# Antibody substitutions against an Apibacter Rieske domain-containing protein

The target is a Rieske domain-containing protein from Apibacter.

Target sequence: MIKKNINLFLFFLIFSLFTHCTNGDKTISCFPNTSINVALDLGLPSNQNLASINGYVYVPAGPLSGTRGLIVINTSQGFVAYDRNAPHICPSESSTLEVVDDFYILCPDDGAQWLFNGQPIGDKAAGRPPKSYPAQLIGNMVYINYN

Starting antibody Fv, numbered sequentially along each chain: VH: EVQLVESGGGLIQPGGSLRLSCVVSGFTFSSNGISWIRQAPGKGLEWVSVITRDGSTHYADSVKGRFTISRDSSQNTLYLQMNSLRAEDTAVYYCARDKRYLDAWGQGTLVTVSS VL: DIQMTQSPSPLSASVGDRVTITCQASQDIYRLLNWYQQKPGKAPKLLIHDASRLQAGVPSRFSGSGSGTDFTFTISSLQPEDIATYYCQQNVDWRETFGGGTKVEIK

In silico complex, binder last:
């Protein structure tokens, strides 16, 4: 009984610590919850920038591309896709993320910034990376799927 | 034309309170953050506080809990309420438009805290 | 806080000289460094933002470079009207910090 109660107590302590440390989605509570289903053909002129490392395109807003669209980047580590809604403040036109100088992701509202790998620059984003979606190159197509 | 005009500076005793104003024109609070920057006589620049476009506020450690930044968008006016003033708060206080860099500055208002 | 160290301070040079001011950050600030000019009795004026981006209306003799922790501000040919104190500034964190300033004087 005592040994069983100690194990249950440690389980609750460990579980409490893990629930406080879960970072599966670091976005603010007003962040839109949308399904993503996008396919980008690298052979199209509109996607030409994705052929180069650190090249990017914007995907327009739509029912399956987020309420403010996506940023898709060809990084040296592979393709990444970010929601253009900021992770740390409520969605608006002024908080819609953009690429600056082919180098950073910027929130125009407050000046929060991130590297292309999603790492926050400084403390303005409160440690919250942009919301990312799985992106996979298959043949000449980049597929971005999230449900 | 972008303009920022500070006012409300003066001589005050230690422990006193003072409110600075910054009247802005040529831009809106919804389009830019605004910072207070101060400069003690013969010294360098020191950031004091910022209010962002969405109204969030941030402060230097040296003034946190004593100073309050606020704005009245209907009057295009930024305020800095300074309480529990100390001699080390003596400075010229500037307001500046903040776009990750300070691209427009007022001419400053002098605050002197001495007994 | 991110500490910004400027050198030299002060600096004396002749008209026409190339002047170089350095700024060192205590941690990586990427290219997020700004340069300001303050003439005696005046408010500061932005010259350069994001290490090397010249503000509109600023003469082309002013330039900046660097990334990471080490930054350089250059006046290619010093003019009499360039007598001022120059400050670097980071705006990576909410708590912005300035260098200590470099006062430039004509010999």
């Amino acid at each position: 009984m005592i040994k069983k109660n100690i194990n249950l107590f440690l389980f609750f302590l460990i579980f409490s610590l893990f629930t406080h440390c879960t970072n599966g989605d670091k976005t603010i509570s007003c962040f839109p919850n949308t399904s993503i289903n996008v396919a980008l053909d690298l052979g199209l002129p509109s996607n030409q920038n994705l052929a180069s490392i650190n090249g990017y395109v914007y995907v327009p807003a739509g029912p399956l591309s987020g309420t403010r669209g996506l940023i898709v980047i060809n990084t040296s580590q592979g393709f990444v896709a970010y929601d253009r809604n900021a992770p740390h403040i409520c969605p608006s036109e002024s908080s819609t993320l953009e690429v600056v100088d082919d180098f950073y992701i910027l929130c125009p509202d407050d000046g929060a910034q991130w590297l292309f790998n999603g790492q926050p620059i400084g403390d303005k984003a409160a440690g919250r990376p942009p919301k990312s979606y799985p992106a996979q190159l298959i043949g000449n197509m980049v597929y971005i799927n999230y449900n | 034309e972008v303009q920022l005009v500070e006012s409300g500076g003066g001589l005050i005793q230690p422990g006193g309170s003072l409110r600075l104003s910054c009247v802005v024109s040529g831009f809106t609070f919804s389009s830019n953050g605004i910072s207070w920057i101060r400069q003690a006589p013969g010294k360098g620049l020191e950031w004091v506080s910022v209010i962002t476009r969405d109204g969030s506020t941030h402060y230097a450690d040296s003034v946190k809990g004593r100073f309050t930044i606020s704005r009245d968008s209907s009057q295009n006016t930024l305020y800095l309420q300074m309480n529990s003033l100390r001699a080390e708060d003596t400075a010229v206080y500037y307001c500046a438009r903040d776009k990750r860099y300070l691209d427009a500055w007022g001419q400053g208002t002098l605050v002197t805290v001495s007994s | 806080d991110i500490q910004m160290t400027q050198s030299p301070s002060p600096l004396s040079a002749s008209v026409g000289d190339r002047v170089t001011i350095t700024c060192q950050a205590s941690q990586d600030i990427y290219r997020l460094l700004n340069w300001y000019q303050q003439k005696p009795g005046k408010a500061p004026k932005l010259l350069i933002h994001d290490a090397s981006r010249l503000q509109a209306g600023v003469p082309s003799r002013f330039s900046g470079s660097g990334s990471g922790t080490d930054f350089t501000f250059t006046i290619s040919s010093l003019q009499p009207e360039d007598i001022a104190t120059y400050y670097c500034q980071q705006n990576v964190d909410w708590r912005e910090t300035f260098g200590g300033g470099t006062k430039v004087e004509i010999k």

Every complex here is a computer model, and every binding outcome is a prediction, not a measurement.

## The light-chain loops and their heavy-chain partners

Light-chain Asn91Ser is predicted to destabilize the complex. In the starting design, this CDR-L3 asparagine hydrogen-bonds to target Lys124. The shorter serine may not reach the lysine, although the mutant cannot be placed reliably enough to check.

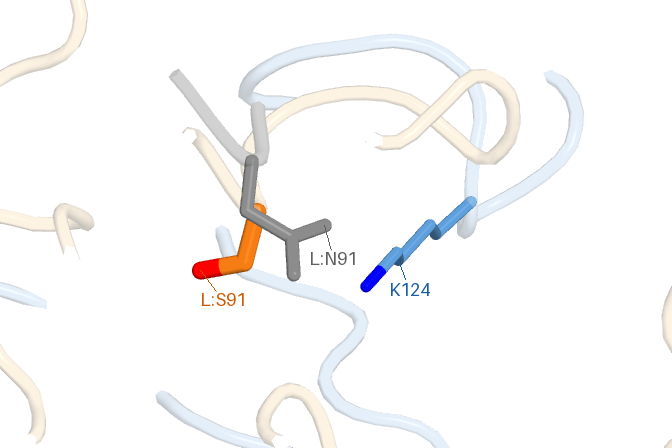
Light-chain Asn91Ser near target Lys124, with the old side chain in gray, the new one in orange and target residues in blue. In every panel, a dashed line is a polar contact in that particular model; the text counts only contacts that most of the models share.

With heavy-chain Arg53Leu + light-chain Val92Ser + light-chain Trp94Leu, predicted affinity is far lower, and the binding arrangement becomes uncertain. Arg53 originally rests against target Ser94 and Asp109 and hydrogen-bonds to the backbone of Pro108. Val92 meets target Ile121, while Trp94 covers target Asp110, Asp123 and Lys124. The mutant gives up a positive charge and considerable nonpolar surface at once, so no single substitution can be blamed.

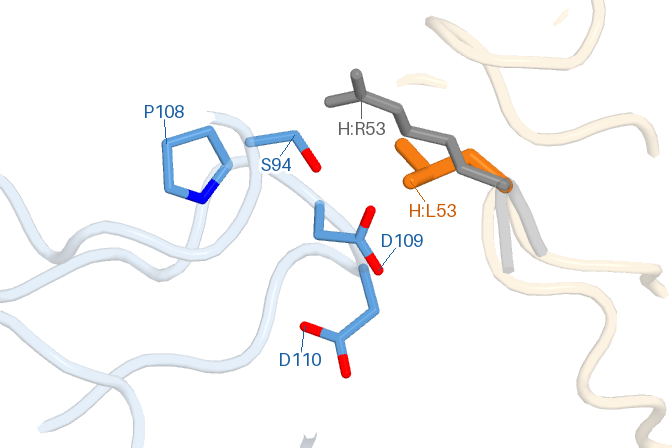
Heavy-chain Arg53Leu, laid onto the earlier design's pose, with target Ser94, Pro108, Asp109 and Asp110.

Light-chain Arg31Val is a much poorer predicted binder than the starting design. The CDR-L1 arginine lies against target Phe103, and the valine mutant has no dependable placement. A short, branched side chain probably lacks the reach for this contact, and it also removes a positive charge near target Asp101.

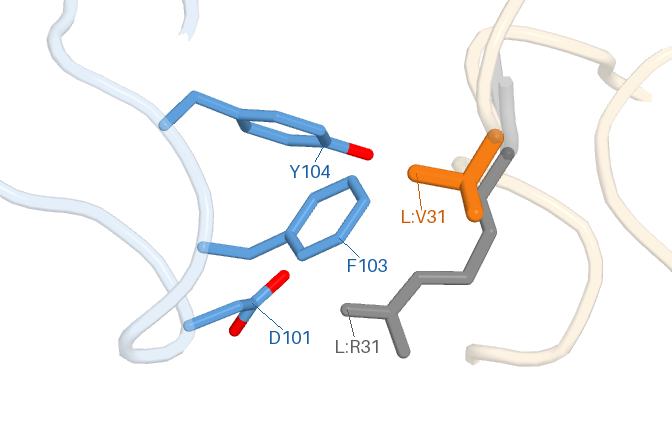
Light-chain Arg31Val, laid onto the earlier design's pose, with target Asp101, Phe103 and Tyr104.

Predicted binding is also far weaker for light-chain Leu32Lys. The leucine sits against Tyr104 and Gln113, both on target strands. Lysine may be costly here because its charged tip needs water or an acidic partner, but the mutant's model is too uncertain to show where that tip goes.

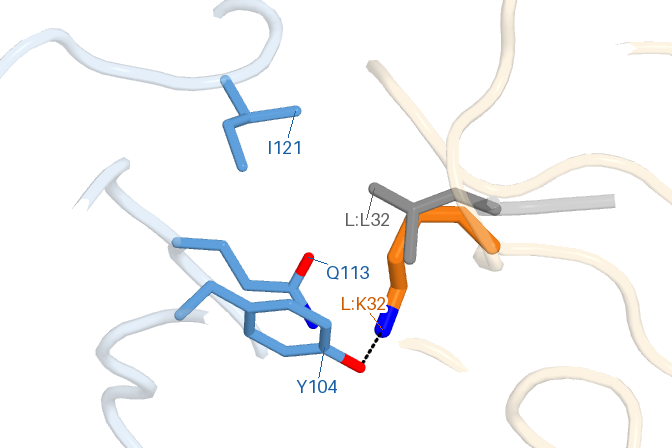
Light-chain Leu32Lys with target Tyr104, Gln113 and Ile121.

Heavy-chain Gly33Ala + heavy-chain Arg100Tyr + light-chain Leu32Ile is predicted to destabilize the complex severely, leaving no trustworthy geometry. Gly33, in CDR-H1, makes no consistent target contact. Arg100, in CDR-H3, lies against target Leu106 and Gly111 and hydrogen-bonds to Gln113. An added methyl group, a new ring and a shifted branch point could each alter the fit, and this mutant cannot separate them. The starting sequence remains the best design so far.

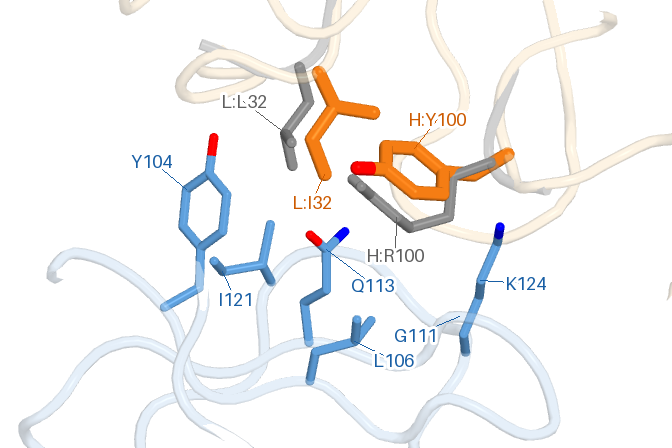
Heavy-chain Arg100Tyr and light-chain Leu32Ile, laid onto the earlier design's pose, with target Tyr104, Leu106, Gly111, Gln113, Ile121 and Lys124.

## Around target Asp109, Asp110 and Asp123

Heavy-chain Asp54Ser is predicted to stabilize the complex. The original CDR-H2 aspartate sits close to target Asp109, putting like charges together. Serine is neutral and hydrogen-bonds to Asp109 through both its backbone and its side chain. Relief of repulsion is a likely reason for the gain, and the mutant becomes the best design so far.

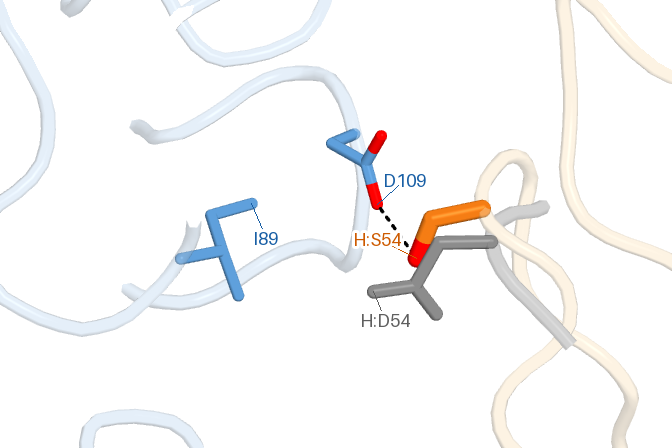
Heavy-chain Asp54Ser with target Ile89 and Asp109.

On that background, heavy-chain Ser56Arg gives higher predicted affinity and is carried forward too. The serine has no persistent contact with the target. Arginine reaches target Ile89 and forms salt bridges with Asp109 and Asp110. A long, positive side chain appears well matched to this acidic loop, turning an idle CDR-H2 position into part of the interface.

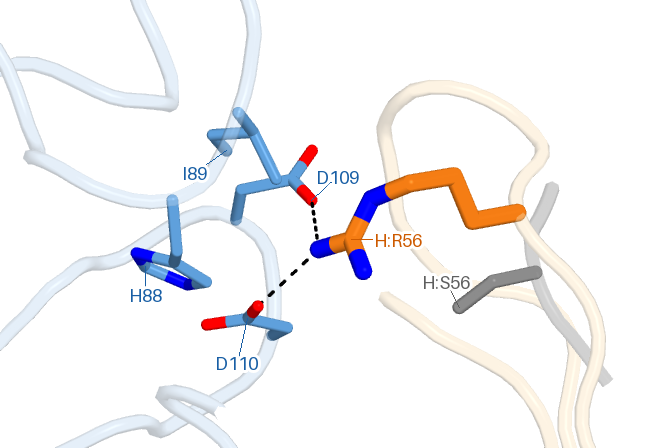
Heavy-chain Ser56Arg with target His88, Ile89, Asp109 and Asp110.

Light-chain Asp93Asn leaves predicted binding essentially unchanged and is not kept. Both residues lie against target Asp123 and hydrogen-bond to its backbone. The amide removes a like-charge pairing, but without evident benefit, perhaps because water already screens these charges. Not every pair of nearby acids carries the same penalty.

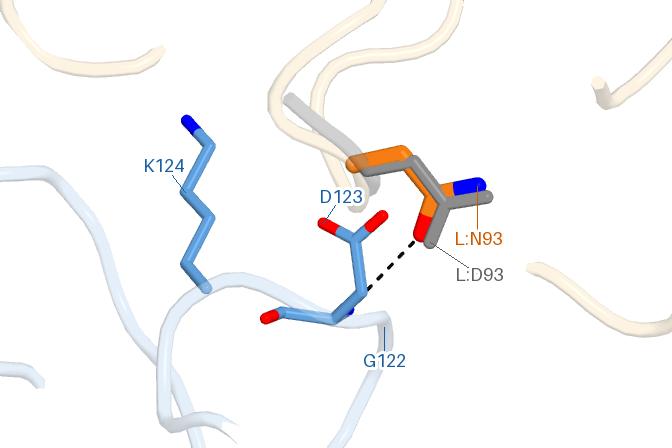
Light-chain Asp93Asn with target Gly122, Asp123 and Lys124.

Heavy-chain Thr52Tyr is a far poorer predicted binder than the best design so far. Like threonine, tyrosine contacts target Asp109 and Asp110, but other interactions change. Heavy-chain Arg53 trades its backbone-to-backbone hydrogen bond with target Asp109 for another bond to that residue. Heavy-chain Arg100 loses its bond to target Gln113, and light-chain Leu32 leaves target Tyr104. The large ring seems to shift the antibody's seating, so threonine stays.

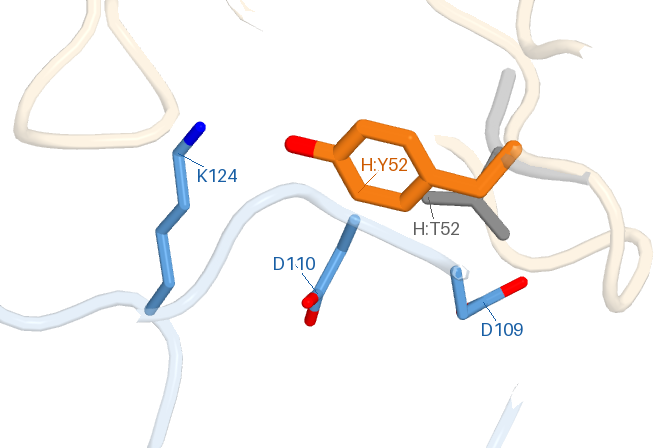
Heavy-chain Thr52Tyr with target Asp109, Asp110 and Lys124.

## CDR-H2 and the light-chain side of the interface

Predicted affinity is much lower for heavy-chain Arg53Lys + light-chain Tyr30Ala + light-chain Arg31His, which has no well-defined placement. In the best design so far, Arg53 lies along target Ser94, Pro108 and Asp109. Tyr30 covers target Leu115 and Ile121 and hydrogen-bonds to Gln119, while Arg31 meets target Phe103. Lysine preserves the charge at heavy-chain 53, but CDR-L1 loses the tyrosine ring and most of the charge at 31. Any of these substitutions could contribute.

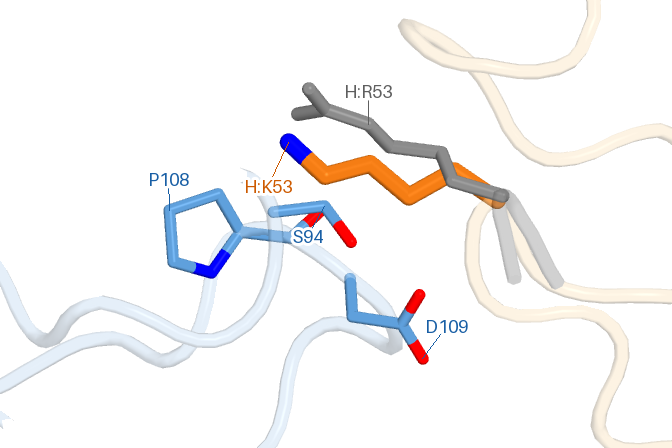
Heavy-chain Arg53Lys, laid onto the earlier design's pose, with target Ser94, Pro108 and Asp109.

Heavy-chain Arg56Ile + light-chain Tyr30Arg + light-chain Asp50Glu is predicted to destabilize the complex greatly, and its contacts cannot be read reliably. Isoleucine cannot form the salt bridges that Arg56 makes with target Asp109 and Asp110. Arginine at light-chain 30 brings charge to a position facing nonpolar target Leu115 and Ile121, and glutamate keeps an acid in CDR-L2 near target Asp101. Each is a plausible liability, though none is isolated.

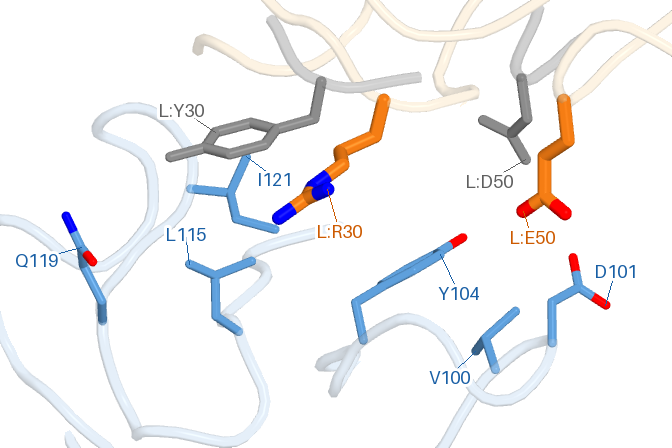
Light-chain Tyr30Arg and Asp50Glu with target Val100, Asp101, Tyr104, Leu115, Gln119 and Ile121.

For heavy-chain Ser54Gly, predicted affinity is about the same, and serine is retained. Glycine keeps the backbone hydrogen bond to target Asp109 but has no hydroxyl to offer. This suggests that the earlier gain from Asp54Ser owes more to removing the acid, and perhaps to the backbone bond, than to the serine side chain.

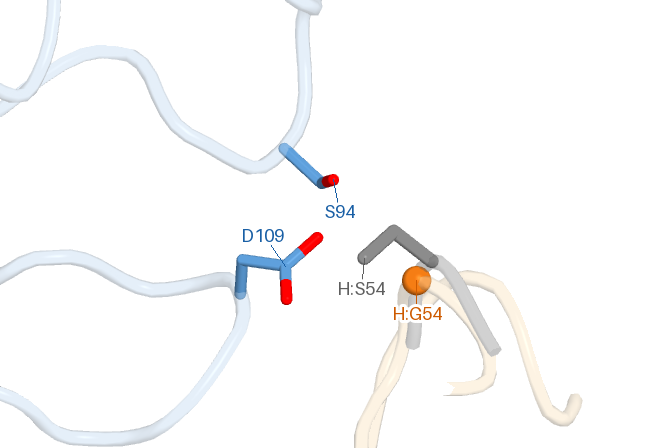
Heavy-chain Ser54Gly with target Ser94 and Asp109.

Heavy-chain Arg53Trp gives weaker predicted binding. Tryptophan preserves the contacts with target Ser94, Pro108 and Asp109, including the backbone-to-backbone hydrogen bond, and also reaches Glu93. The contacts alone therefore do not explain the loss. Arginine's positive charge may be worth more in these acidic surroundings than extra aromatic surface, and it stays.

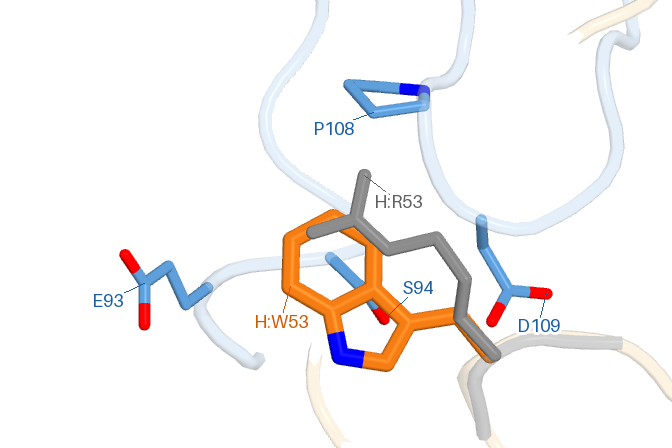
Heavy-chain Arg53Trp with target Glu93, Ser94, Pro108 and Asp109.

## CDR-H3, CDR-L3 and CDR-L2

Heavy-chain Arg100Tyr + light-chain Val92Leu + light-chain Asp93Asn is a better predicted binder and becomes the best design so far. Tyr100 keeps the arginine's contacts with target Leu106 and Gly111, but exchanges Gln113 for Pro108 and Asp110, hydrogen-bonding to the Pro108 backbone. Leu92, like valine, meets target Ile121 and Gly122, and Asn93 keeps its hold on target Asp123. Elsewhere, light-chain Arg31 gains a salt bridge with target Asp101, light-chain Leu32 leaves target Tyr104 and Ile121, and light-chain Asn91 loses its bond to target Lys124.

Since Asp93Asn alone makes little difference, the tyrosine, the leucine or the combination probably supplies the gain. Arg100Tyr also appears in an earlier, much poorer predicted binder, which shows how little a combined mutant reveals about any one substitution.

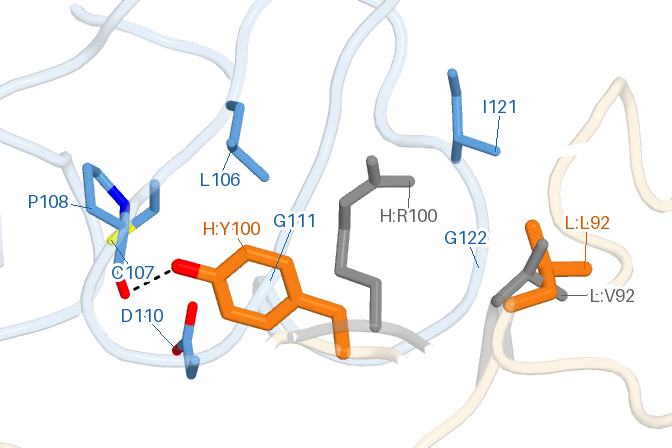
Heavy-chain Arg100Tyr and light-chain Val92Leu with target Leu106, Cys107, Pro108, Asp110, Gly111, Ile121 and Gly122.

Light-chain Leu92Gln lowers predicted affinity, so leucine stays. Glutamine still touches target Ile121 and Gly122, but a polar amide is probably a poorer match for that nonpolar surface. Heavy-chain Tyr100 also loses its bond to target Pro108 and its contact with Asp110, and light-chain Arg31 loses its salt bridge. Several contacts seen in the starting design return, including light-chain Leu32 against target Tyr104, but apparently do not compensate.

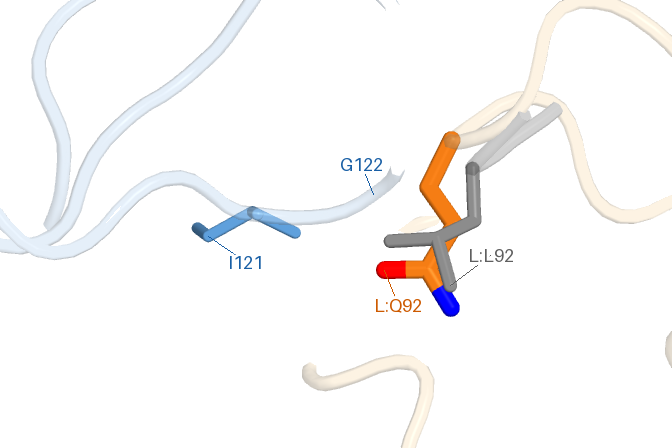
Light-chain Leu92Gln with target Ile121 and Gly122.

With heavy-chain Asp98Glu + heavy-chain Tyr101Ile + light-chain Trp94Tyr, predicted binding is far weaker. Neither CDR-H3 position contacts the target consistently, before or after. Light-chain Tyr94 keeps the backbone bond to target Asp123 and adds a hydrogen bond to Asp110, but no longer rests against Asp123. Heavy-chain Tyr100 loses its bond to target Pro108. The smaller ring may cover too little, or the heavy-chain substitutions may reshape the loop that presents Tyr100.

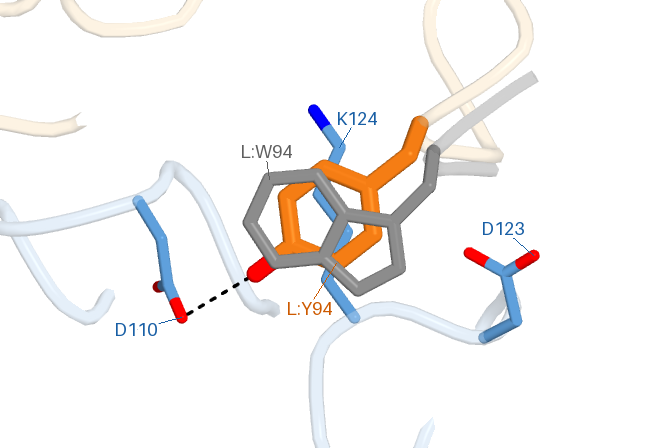
Light-chain Trp94Tyr with target Asp110, Asp123 and Lys124.

Light-chain Arg53Lys has no appreciable effect on predicted stability, and arginine is retained. Either residue forms a salt bridge from CDR-L2 to target Asp101, suggesting that either form of positive side chain will serve here.

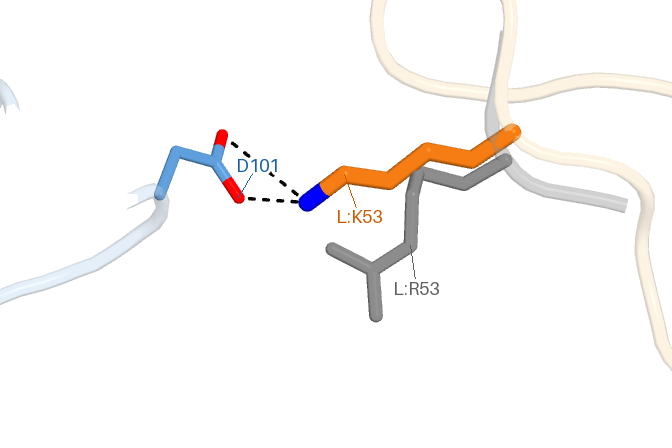
Light-chain Arg53Lys with target Asp101.

## The interface as a whole

The best design overall carries heavy-chain Asp54Ser + Ser56Arg + Arg100Tyr and light-chain Val92Leu + Asp93Asn. Its predicted affinity is far higher than that of the starting design, and its interface is modeled with confidence.

Final sequence: VH: EVQLVESGGGLIQPGGSLRLSCVVSGFTFSSNGISWIRQAPGKGLEWVSVITRSGRTHYADSVKGRFTISRDSSQNTLYLQMNSLRAEDTAVYYCARDKYYLDAWGQGTLVTVSS VL: DIQMTQSPSPLSASVGDRVTITCQASQDIYRLLNWYQQKPGKAPKLLIHDASRLQAGVPSRFSGSGSGTDFTFTISSLQPEDIATYYCQQNLNWRETFGGGTKVEIK

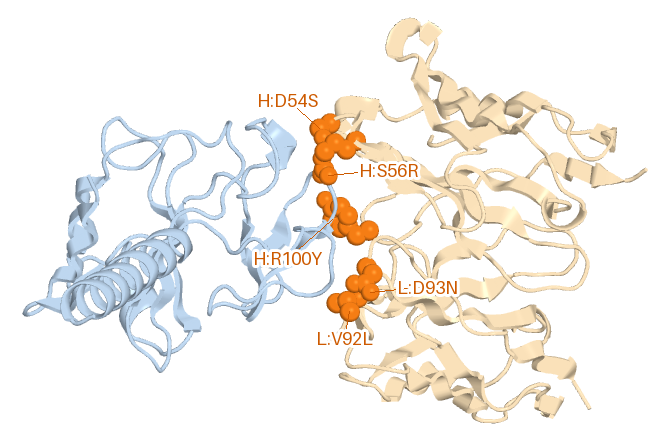
The final complex, with the target in pale blue, the antibody in pale orange and the side chains that differ from the start as orange spheres.

The predictions favor a compact, positively charged CDR-H2 against target Asp109 and Asp110. That means arginine at heavy-chain 53 and 56, a small neutral residue at 54, and threonine rather than a bulky ring at 52. Near target Asp101, they favor keeping light-chain Arg31 and accept arginine or lysine at light-chain 53.

Nonpolar contacts carry much of the rest. Leucine at light-chain 92 suits target Ile121 and Gly122 better than glutamine does. The best design also sets heavy-chain Tyr100 against target Leu106 and Pro108, light-chain Tyr30 against Leu115 and Ile121, and light-chain Trp94 against Asp110, Asp123 and Lys124, although these rings are varied only alongside other substitutions. Light-chain 93 accepts aspartate or asparagine.

The models disfavor an acid at heavy-chain 54, the larger aromatic replacements at heavy-chain 52 and 53, lysine at light-chain 32, and shortening to valine at light-chain 31 or serine at light-chain 91. Overall, they favor meeting the target's acidic loop with positive charge and its nonpolar patches with hydrophobic side chains that leave neighboring loops well seated.